The starting design was a 63-residue minibinder whose two helices lay against a helical face of the target, a Syntaxin 6/10/61 N-terminal domain-containing protein from Protostomia. All structures and outcomes here were computed, and none has been tested in the lab.

Target: MSLEDPFFVVKDEIVKAIANNKTLFERWNQYQDPSSLPSKEDIEWTTSELRKGLRSIEWDLEDLEETVGILLSCASLCDFVNGFEICRR

Starting design: MLSEEAIEEAMELMDSLERELDEALERGDPEALAEVVRRAKEGFADFLRRNGFLPGSRRRRAA

Predicted complex (target, then binder):
């Protein structure tokens, strides 16, 4: 058995992608203020980056679903999902 | 082009995913974890499709 689990790798990618998209959303909200005077290019760039991040999260969720399927296959052998601990040795 | 409502929906999807993942992990329930992931995947896919982000989507022309 291994302490390393691809679930943590994918989850970290998702958390990072969420943080990046939140930053882009905050920038997009600033463009709603008329005093900011956003260019059309700034709005389009931000929207494109949000789209890429959301698509990346959706793809990562497919990978995450696969890793959870592996955990379900192993769950009856040990109770390692509690904190992602490997079965007690 | 994303509307204000669509962006708020996307933020809610991301916030819910983060929260629900942490809650399922805290419980140590692999079936709850699988449900969270499946629901989030469906939610993101549906959102992307409805907002025209998936390349395979086809728009029907009016008349």
């Amino acid at each position: 058995m291994s302490l390393e689990d691809p679930f943590f790798v994918v989850k970290d990618e998702i958390v990072k992608a969420i943080a990046n998209n939140k930053t882009l959303f905050e920038r997009w909200n600033q463009y709603q203020d008329p005093s900011s005077l956003p260019s059309k290019e700034d709005i389009e760039w931000t929207t494109s980056e949000l789209r890429k991040g959301l698509r990346s999260i959706e793809w990562d969720l497919e990978d995450l679903e696969e890793t959870v399927g592996i955990l379900l296959s192993c769950a009856s052998l040990c109770d390692f999902v509690n904190g992602f601990e490997i079965c007690r040795r | 082009m994303l509307s204000e409502e669509a962006i708020e929906e996307a933020m809610e999807l991301m916030d819910s995913l983060e929260r629900e993942l942490d809650e399922a992990l805290e419980r140590g329930d692999p079936e709850a974890l699988a449900e969270v992931v499946r629901r989030a995947k469906e939610g993101f896919a549906d959102f992307l499709r409805r907002n025209g982000f998936l390349p395979g989507s086809r728009r029907r022309r009016a008349a």

The binder's first helix ran from the target's Trp28 and Phe25, past Ile18, to Phe7, with binder Asp15 and Glu18 forming salt bridges to target Lys22. The second helix came back along the target's Leu72, Val68, Leu64, Leu61 and Leu54. Here binder Phe44 sat among target Leu54, Ile57, Glu58 and Leu61, and binder Lys41 paired with target Glu65. Each mutant was compared with the baseline, meaning the best design up to that point.

## Mutant 1: D29E and E31D

D29E with E31D was predicted to leave binding about the same. Binder Glu29 grazed target Phe84, and Asp31 brushed target Leu72 as Glu31 had. Both edits preserved the charge at the rim of the interface, which probably explains the indifference.

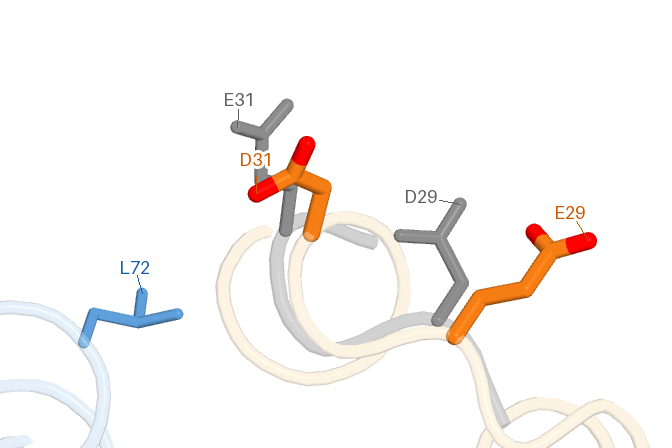
D29E and E31D near target Leu72, with old side chains gray, new ones orange and target residues blue. In every panel, a dashed line is a polar contact in that particular model; the text goes by what most predictions agree on, which may be fewer bonds.

## Mutant 2: L33W and L48Q

L33W plus L48Q was predicted to diminish binding. Binder Trp33 kept target Phe7 and Val68 but lost Phe84. Binder Leu48 had rested against target Leu54, Arg55 and Glu58, whereas Gln48 hydrogen-bonded to Glu58 and the Leu54 backbone. Those bonds may not have repaid the lost hydrophobic contact, though the bulky tryptophan could equally have been responsible.

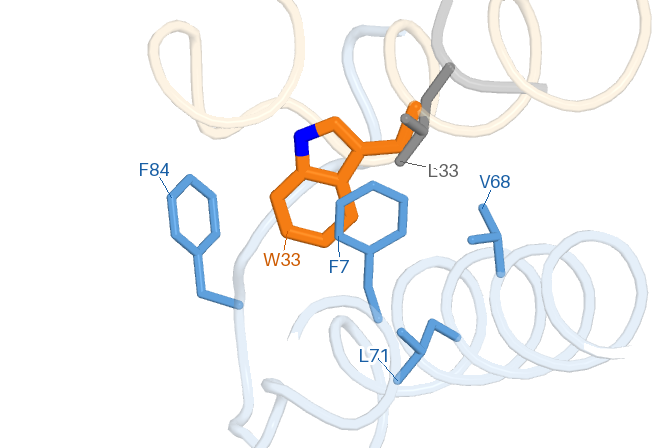
L33W with target Phe7, Val68, Leu71 and Phe84.

## Mutant 3: P30L and K41R

P30L and K41R together were predicted to boost binding, and this became the baseline. Binder Pro30 had touched target Leu72, and Leu30 reached Leu71 as well. Arg41 kept the lysine's contacts, including the salt bridge to target Glu65, which binder Arg38 now also touched. Better coverage of the leucine patch is a plausible cause, but the edits were not separated.

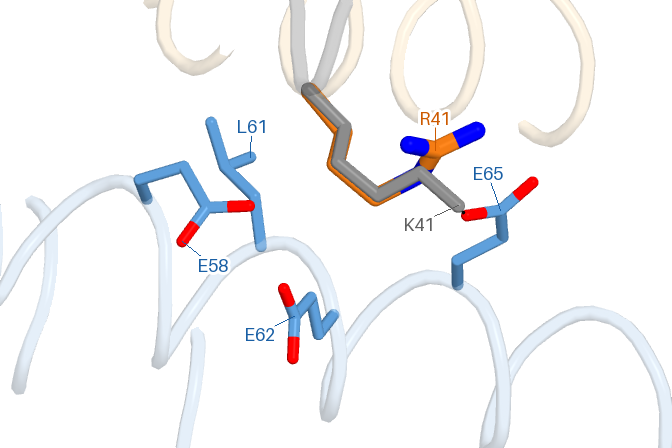
K41R with target Glu58, Leu61, Glu62 and Glu65.

## Mutant 4: S3T and N51Q

For S3T with N51Q, the predicted effect was neutral. Binder Thr3 only skimmed target Trp28, and position 51 made no lasting contact with either side chain. These mild polar swaps apparently had little to act on.

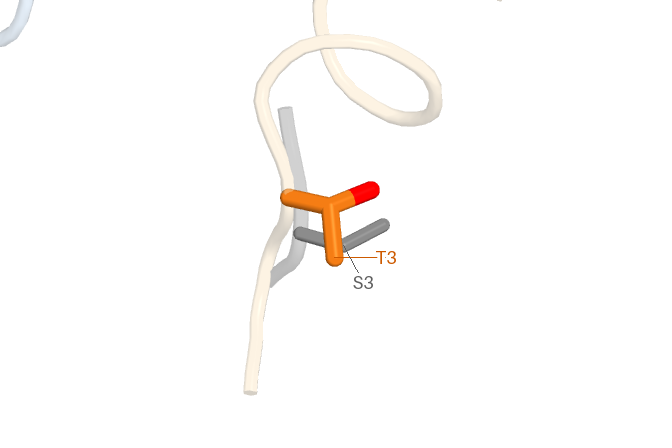
S3T, with no target residue near enough to draw.

## Mutant 5: L25F and F47Q

L25F combined with F47Q was predicted to impair binding. Binder Phe25 kept the leucine's contacts with target Phe7, Phe8 and Lys11 and added Leu64. Gln47, however, gave up the phenylalanine's contact with target Leu54, as did binder Ala10. Uncovering that hydrophobic residue may have outweighed any gain at the other end.

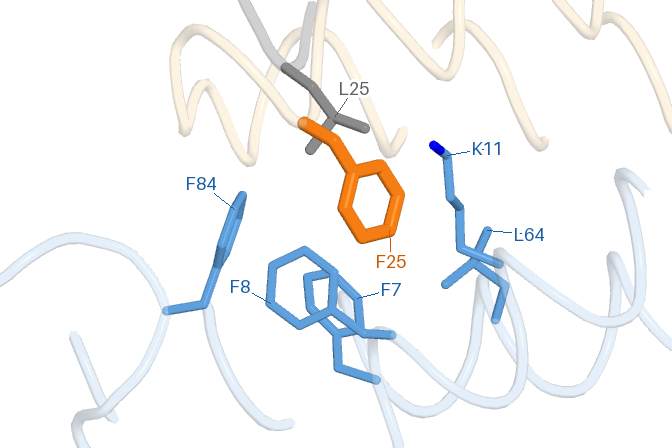
L25F with target Phe7, Phe8, Lys11, Leu64 and Phe84.

## Mutant 6: S3T and I7A

The predicted effect of S3T with I7A was positive, and both were carried into the new baseline. Binder Ala7 still met target Phe25 and Trp28, while Thr3 grazed Trp28. Binder Ala10 and Met14 now reached Phe25, and Leu2 reached Trp28. Since S3T had done little alongside N51Q, the likelier explanation is that a smaller residue at 7 let its neighbors settle against these rings.

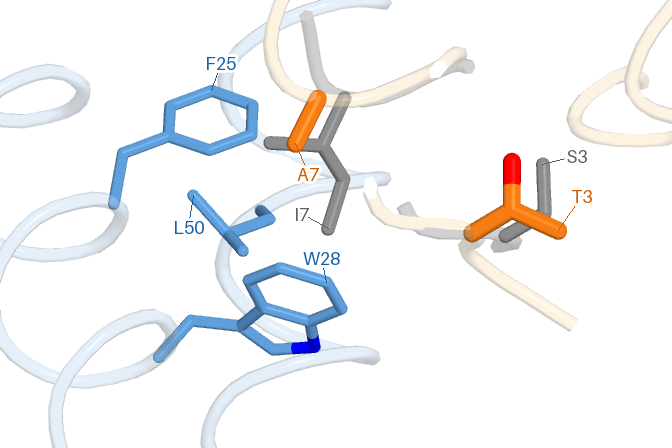
I7A and S3T with target Phe25, Trp28 and Leu50.

## Mutant 7: E4L and L17F

E4L and L17F made no appreciable difference to predicted binding. Binder Leu4 had a lighter hold on target Trp28 than Glu4 had. Phe17 added target Ile14 and Ile18 to the existing Leu61 contact, but binder Met14 lost Asn21 and Ile57, so the gains and losses may have cancelled.

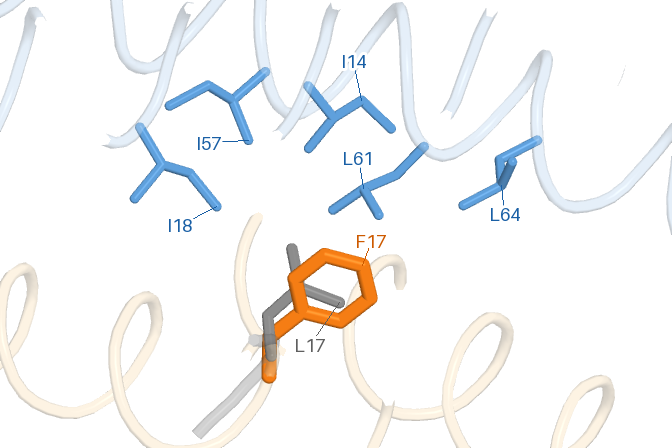
L17F with target Ile14, Ile18, Ile57, Leu61 and Leu64.

## Mutant 8: E4L and F53W

Pairing E4L with F53W left predicted binding essentially unchanged. Binder Leu4 again only brushed target Trp28 and Asn29. Trp53 lay against target Arg51 and Leu54 just as Phe53 had, so the larger ring seemed to add little.

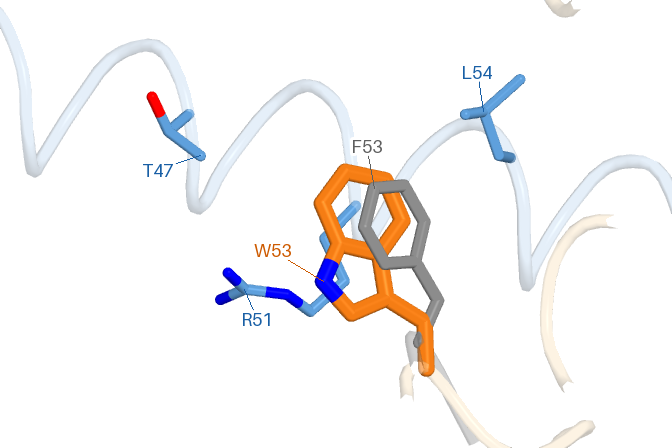
F53W with target Thr47, Arg51 and Leu54.

## Mutant 9: M11W and F53D

M11W with F53D had a neutral predicted effect. Binder Trp11 retained target Lys22 and Phe25 and extended to Glu26. Asp53 exchanged the phenylalanine's contacts with target Arg51 and Leu54 for a salt bridge to Arg55. This basic edge of the target appeared to accept an acid as well as a ring.

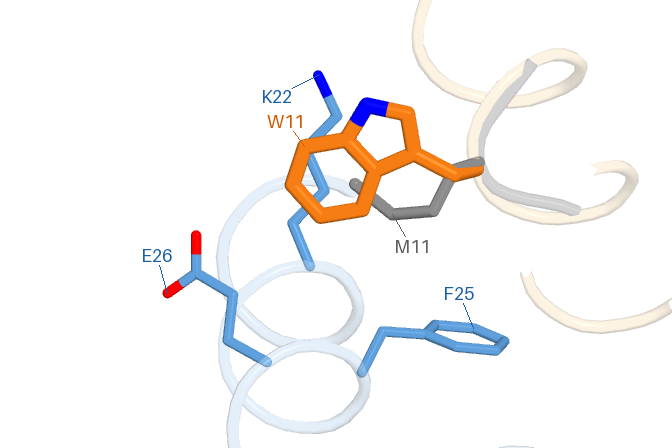
M11W with target Lys22, Phe25 and Glu26.

## Mutant 10: L25V and F53W

Predicted binding held steady with L25V and F53W. Binder Val25 kept target Phe7, Phe8 and Lys11 and picked up Phe84, while Trp53 added target Thr47. A smaller aliphatic side chain seemed sufficient at 25, although the added contacts brought no advantage.

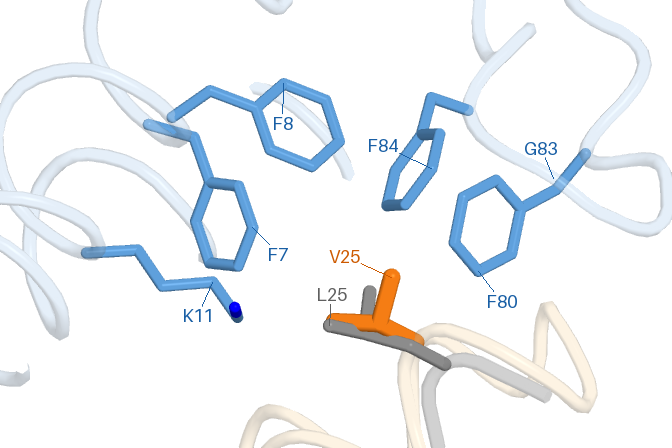
L25V with target Phe7, Phe8, Lys11, Phe80, Gly83 and Phe84.

## Mutant 11: L17F and G56A

L17F with G56A was predicted to bind much like the baseline. Binder Phe17 again gained target Ile14 and Ile18 while binder Met14 lost Ile57, suggesting that the two side chains competed for space. Loop position 56 stayed off the target as either glycine or alanine.

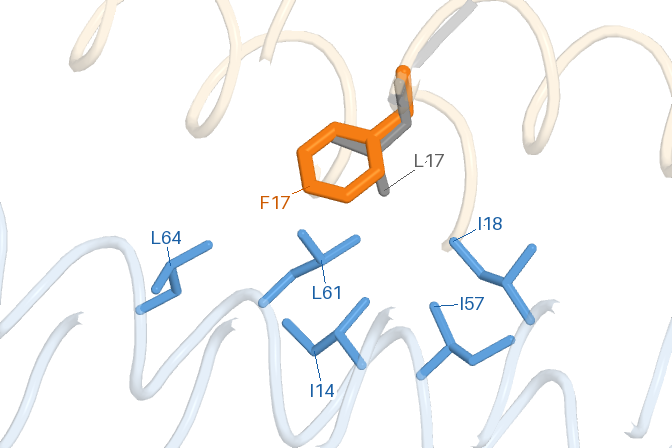
L17F beside target Ile14, Ile18, Ile57, Leu61 and Leu64.

## Mutant 12: A7K and L30D

A7K plus L30D was predicted to impair binding. Binder Lys7 still touched target Phe25 and Trp28. Leu30 had covered target Leu71, Leu72 and Phe80, but Asp30 only skimmed Val68 and Leu72. Both edits put a charge against nonpolar surface, where shedding water is costly, so either could have contributed.

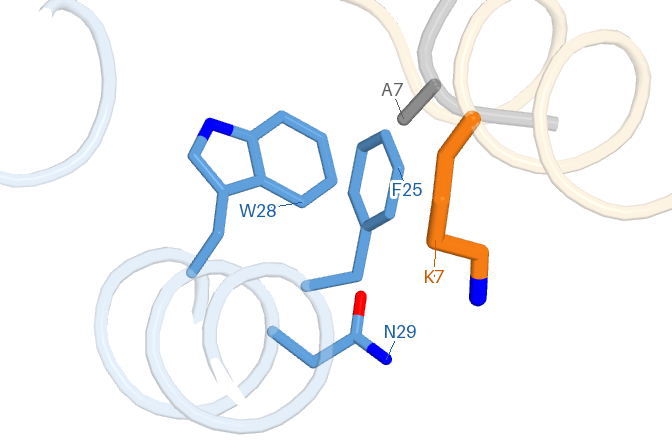
A7K with target Phe25, Trp28 and Asn29.

## Mutant 13: L2M and A34F

The predicted effect of L2M with A34F was negligible. Binder Met2 reached target Phe25 and Leu50 in addition to Trp28. Phe34 spread from target Leu72 onto Glu65, Val68 and Gly69. The contacts do not explain why this wider coverage failed to help.

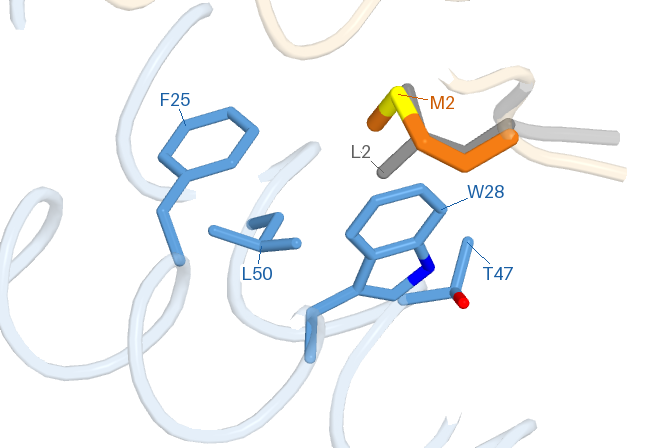
L2M with target Phe25, Trp28, Thr47 and Leu50.

## Mutant 14: A7P and L30F

A7P with L30F was predicted to diminish binding sharply. Binder Pro7 stayed against target Phe25 and Trp28, but nearby Glu4 lost Trp28 and Ala10 lost target Leu54. Phe30 left target Leu71, Leu72 and Phe80 for Ala75. Proline lacks the backbone NH needed for helical hydrogen bonding and may have distorted the first helix, while the rigid ring may have fitted poorly where leucine had sat.

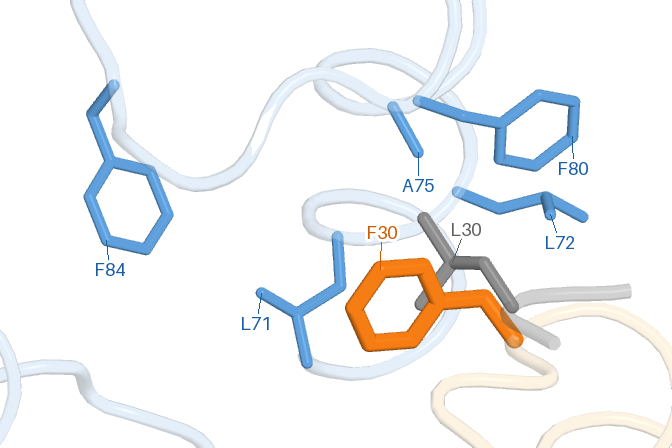
L30F with target Leu71, Leu72, Ala75, Phe80 and Phe84.

## Mutant 15: V37K and F53N

For V37K with F53N, the predicted effect was strongly negative. Binder Val37 had sat against target Leu64 and Glu65. Lys37 formed a salt bridge to Glu65 and met Leu61 and Glu62 but lost Leu64, while Asn53 came away from the target. The whole binder shifted, with Glu4 and Ala7 losing target Trp28. Since aspartate had been tolerated at 53, the long, charged lysine is the stronger suspect, although Asn53 lacked the aspartate's salt bridge.

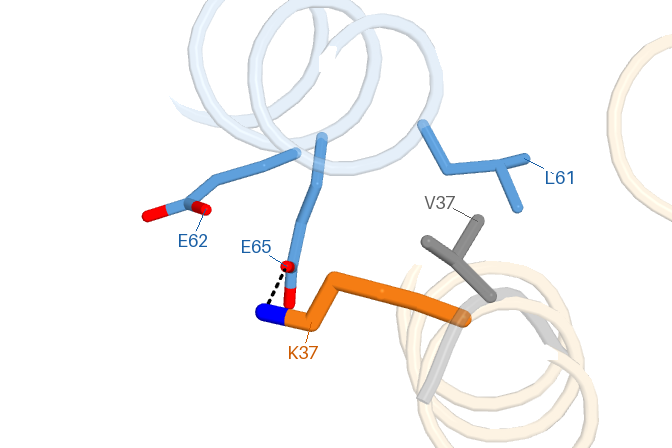
V37K with target Leu61, Glu62 and Glu65, the old binder overlaid on the new pose.

## Mutant 16: M11V and L54Q

M11V and L54Q were predicted to have little effect on binding. Binder Val11 kept target Phe25 but lost Lys22. The binder's own Leu54, in a loop, had only grazed target Arg55, and Gln54 made a backbone hydrogen bond to it. Neither position seemed demanding about its side chain.

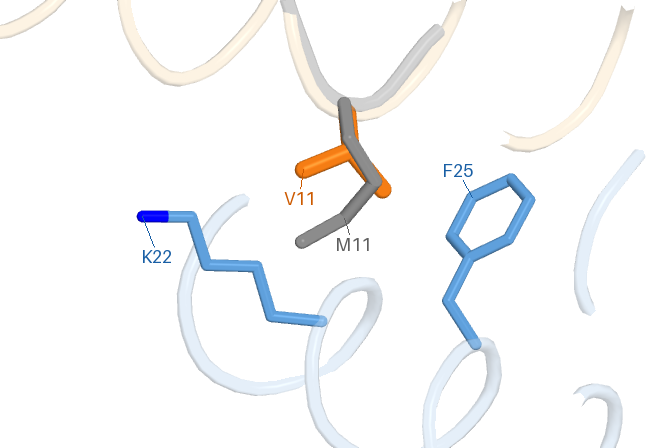
M11V with target Lys22 and Phe25.

## Mutant 17: M14F and D15E

M14F together with D15E was predicted to diminish binding. Binder Phe14 kept all the methionine's partners and added target Leu54, which binder Ala10 lost. Glu15 only brushed target Lys22, where Asp15 had formed a salt bridge. The lost ion pair, crowding by the ring, or both could account for the decline.

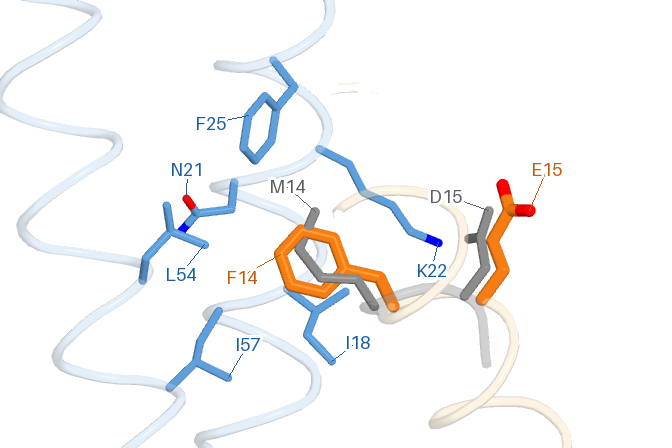
M14F and D15E with target Ile18, Asn21, Lys22, Phe25, Leu54 and Ile57.

## Mutant 18: M14E and L54F

With M14E and L54F, predicted binding stayed about level. Binder Glu14 kept target Ile18 and hydrogen-bonded to Asn21, giving up Lys22, Phe25 and Ile57. Binder Phe54 only grazed target Glu58. The hydrogen bond may have compensated for the lost contacts, which would suit a site lined by both polar and nonpolar residues.

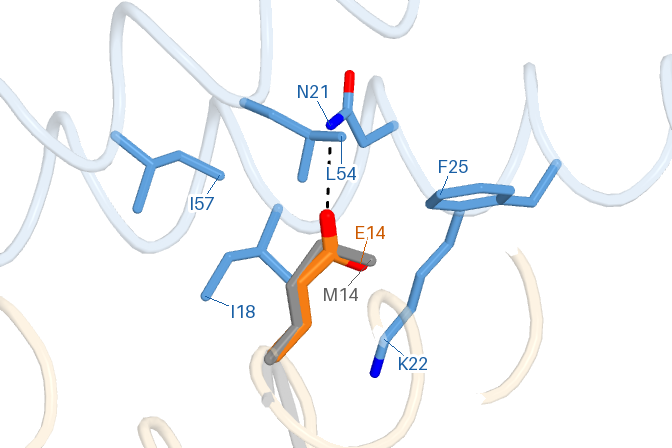
M14E with target Ile18, Asn21, Lys22, Phe25, Leu54 and Ile57.

## Mutant 19: L17A and F47M

The predicted effect of L17A with F47M was negative. Binder Ala17 no longer reached target Leu61, while Met47 sat more firmly against target Leu54 than Phe47 had. A gap over Leu61 is a plausible cause, though both mutants that replaced Phe47 fared worse, so that ring may also have mattered.

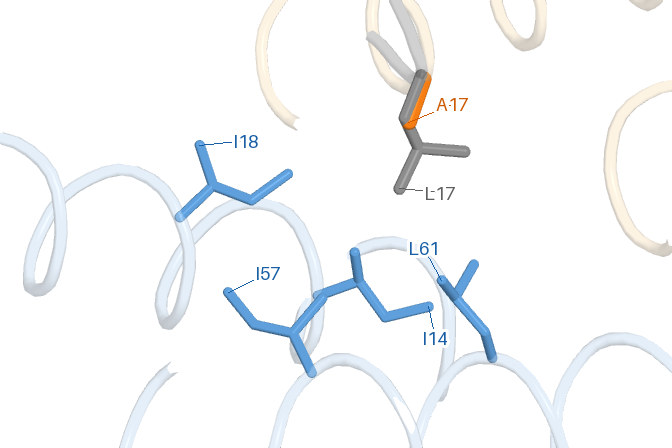
L17A with target Ile14, Ile18, Ile57 and Leu61.

## The best design and what the target wants

Mutant 6 was the best overall. It carried S3T, I7A, P30L and K41R, had a confidently modelled interface, and was predicted to improve binding over the start.

Final design: MLTEEAAEEAMELMDSLERELDEALERGDLEALAEVVRRAREGFADFLRRNGFLPGSRRRRAA

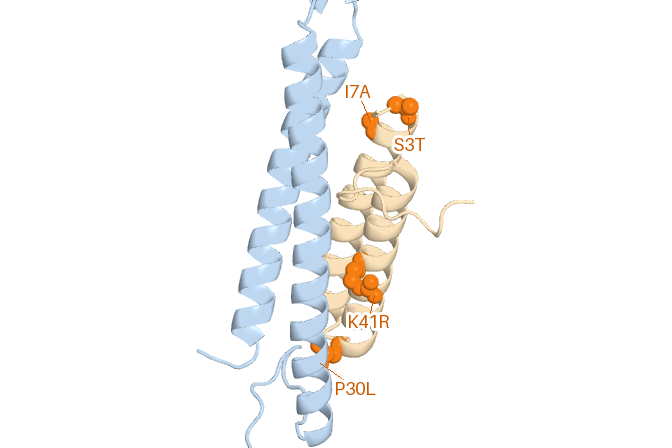
The final complex, with the target pale blue, the binder pale orange and the side chains changed from the start as orange spheres.

The predictions favored nonpolar side chains of the right size along both helices, although every edit was tested with a partner, so individual preferences remain inferences. At one end, they favored a small alanine at binder position 7 against target Phe25 and Trp28. At the other, they favored leucine at 30 over target Leu71, Leu72 and Phe80, with leucine or valine at 25 and leucine at 33 beside target Phe7.

In between, the favored pattern was leucine or phenylalanine at binder 17 over target Leu61, valine at 37 against Leu64, and Leu48 with Phe47 near target Leu54. Binder Ala40 and Phe44 also covered Leu61 but were never varied. Along the edges, the best design paired binder Asp15 and Glu18 with target Lys22, and Arg41 with Glu65. Binder positions 4, 11 and 54 looked permissive, while 14 accepted methionine or glutamate, and 53 an aromatic or aspartate.

The predictions most strongly disfavored the designs with proline at 7 and phenylalanine at 30, or lysine at 37 and asparagine at 53. They also argued for caution with charges at 7 and 30, glutamine at 47 or 48, alanine at 17, glutamate at 15, and larger rings at 14, 25 or 33. Extra contacts alone often brought no predicted gain, and fit appeared to matter more than bulk.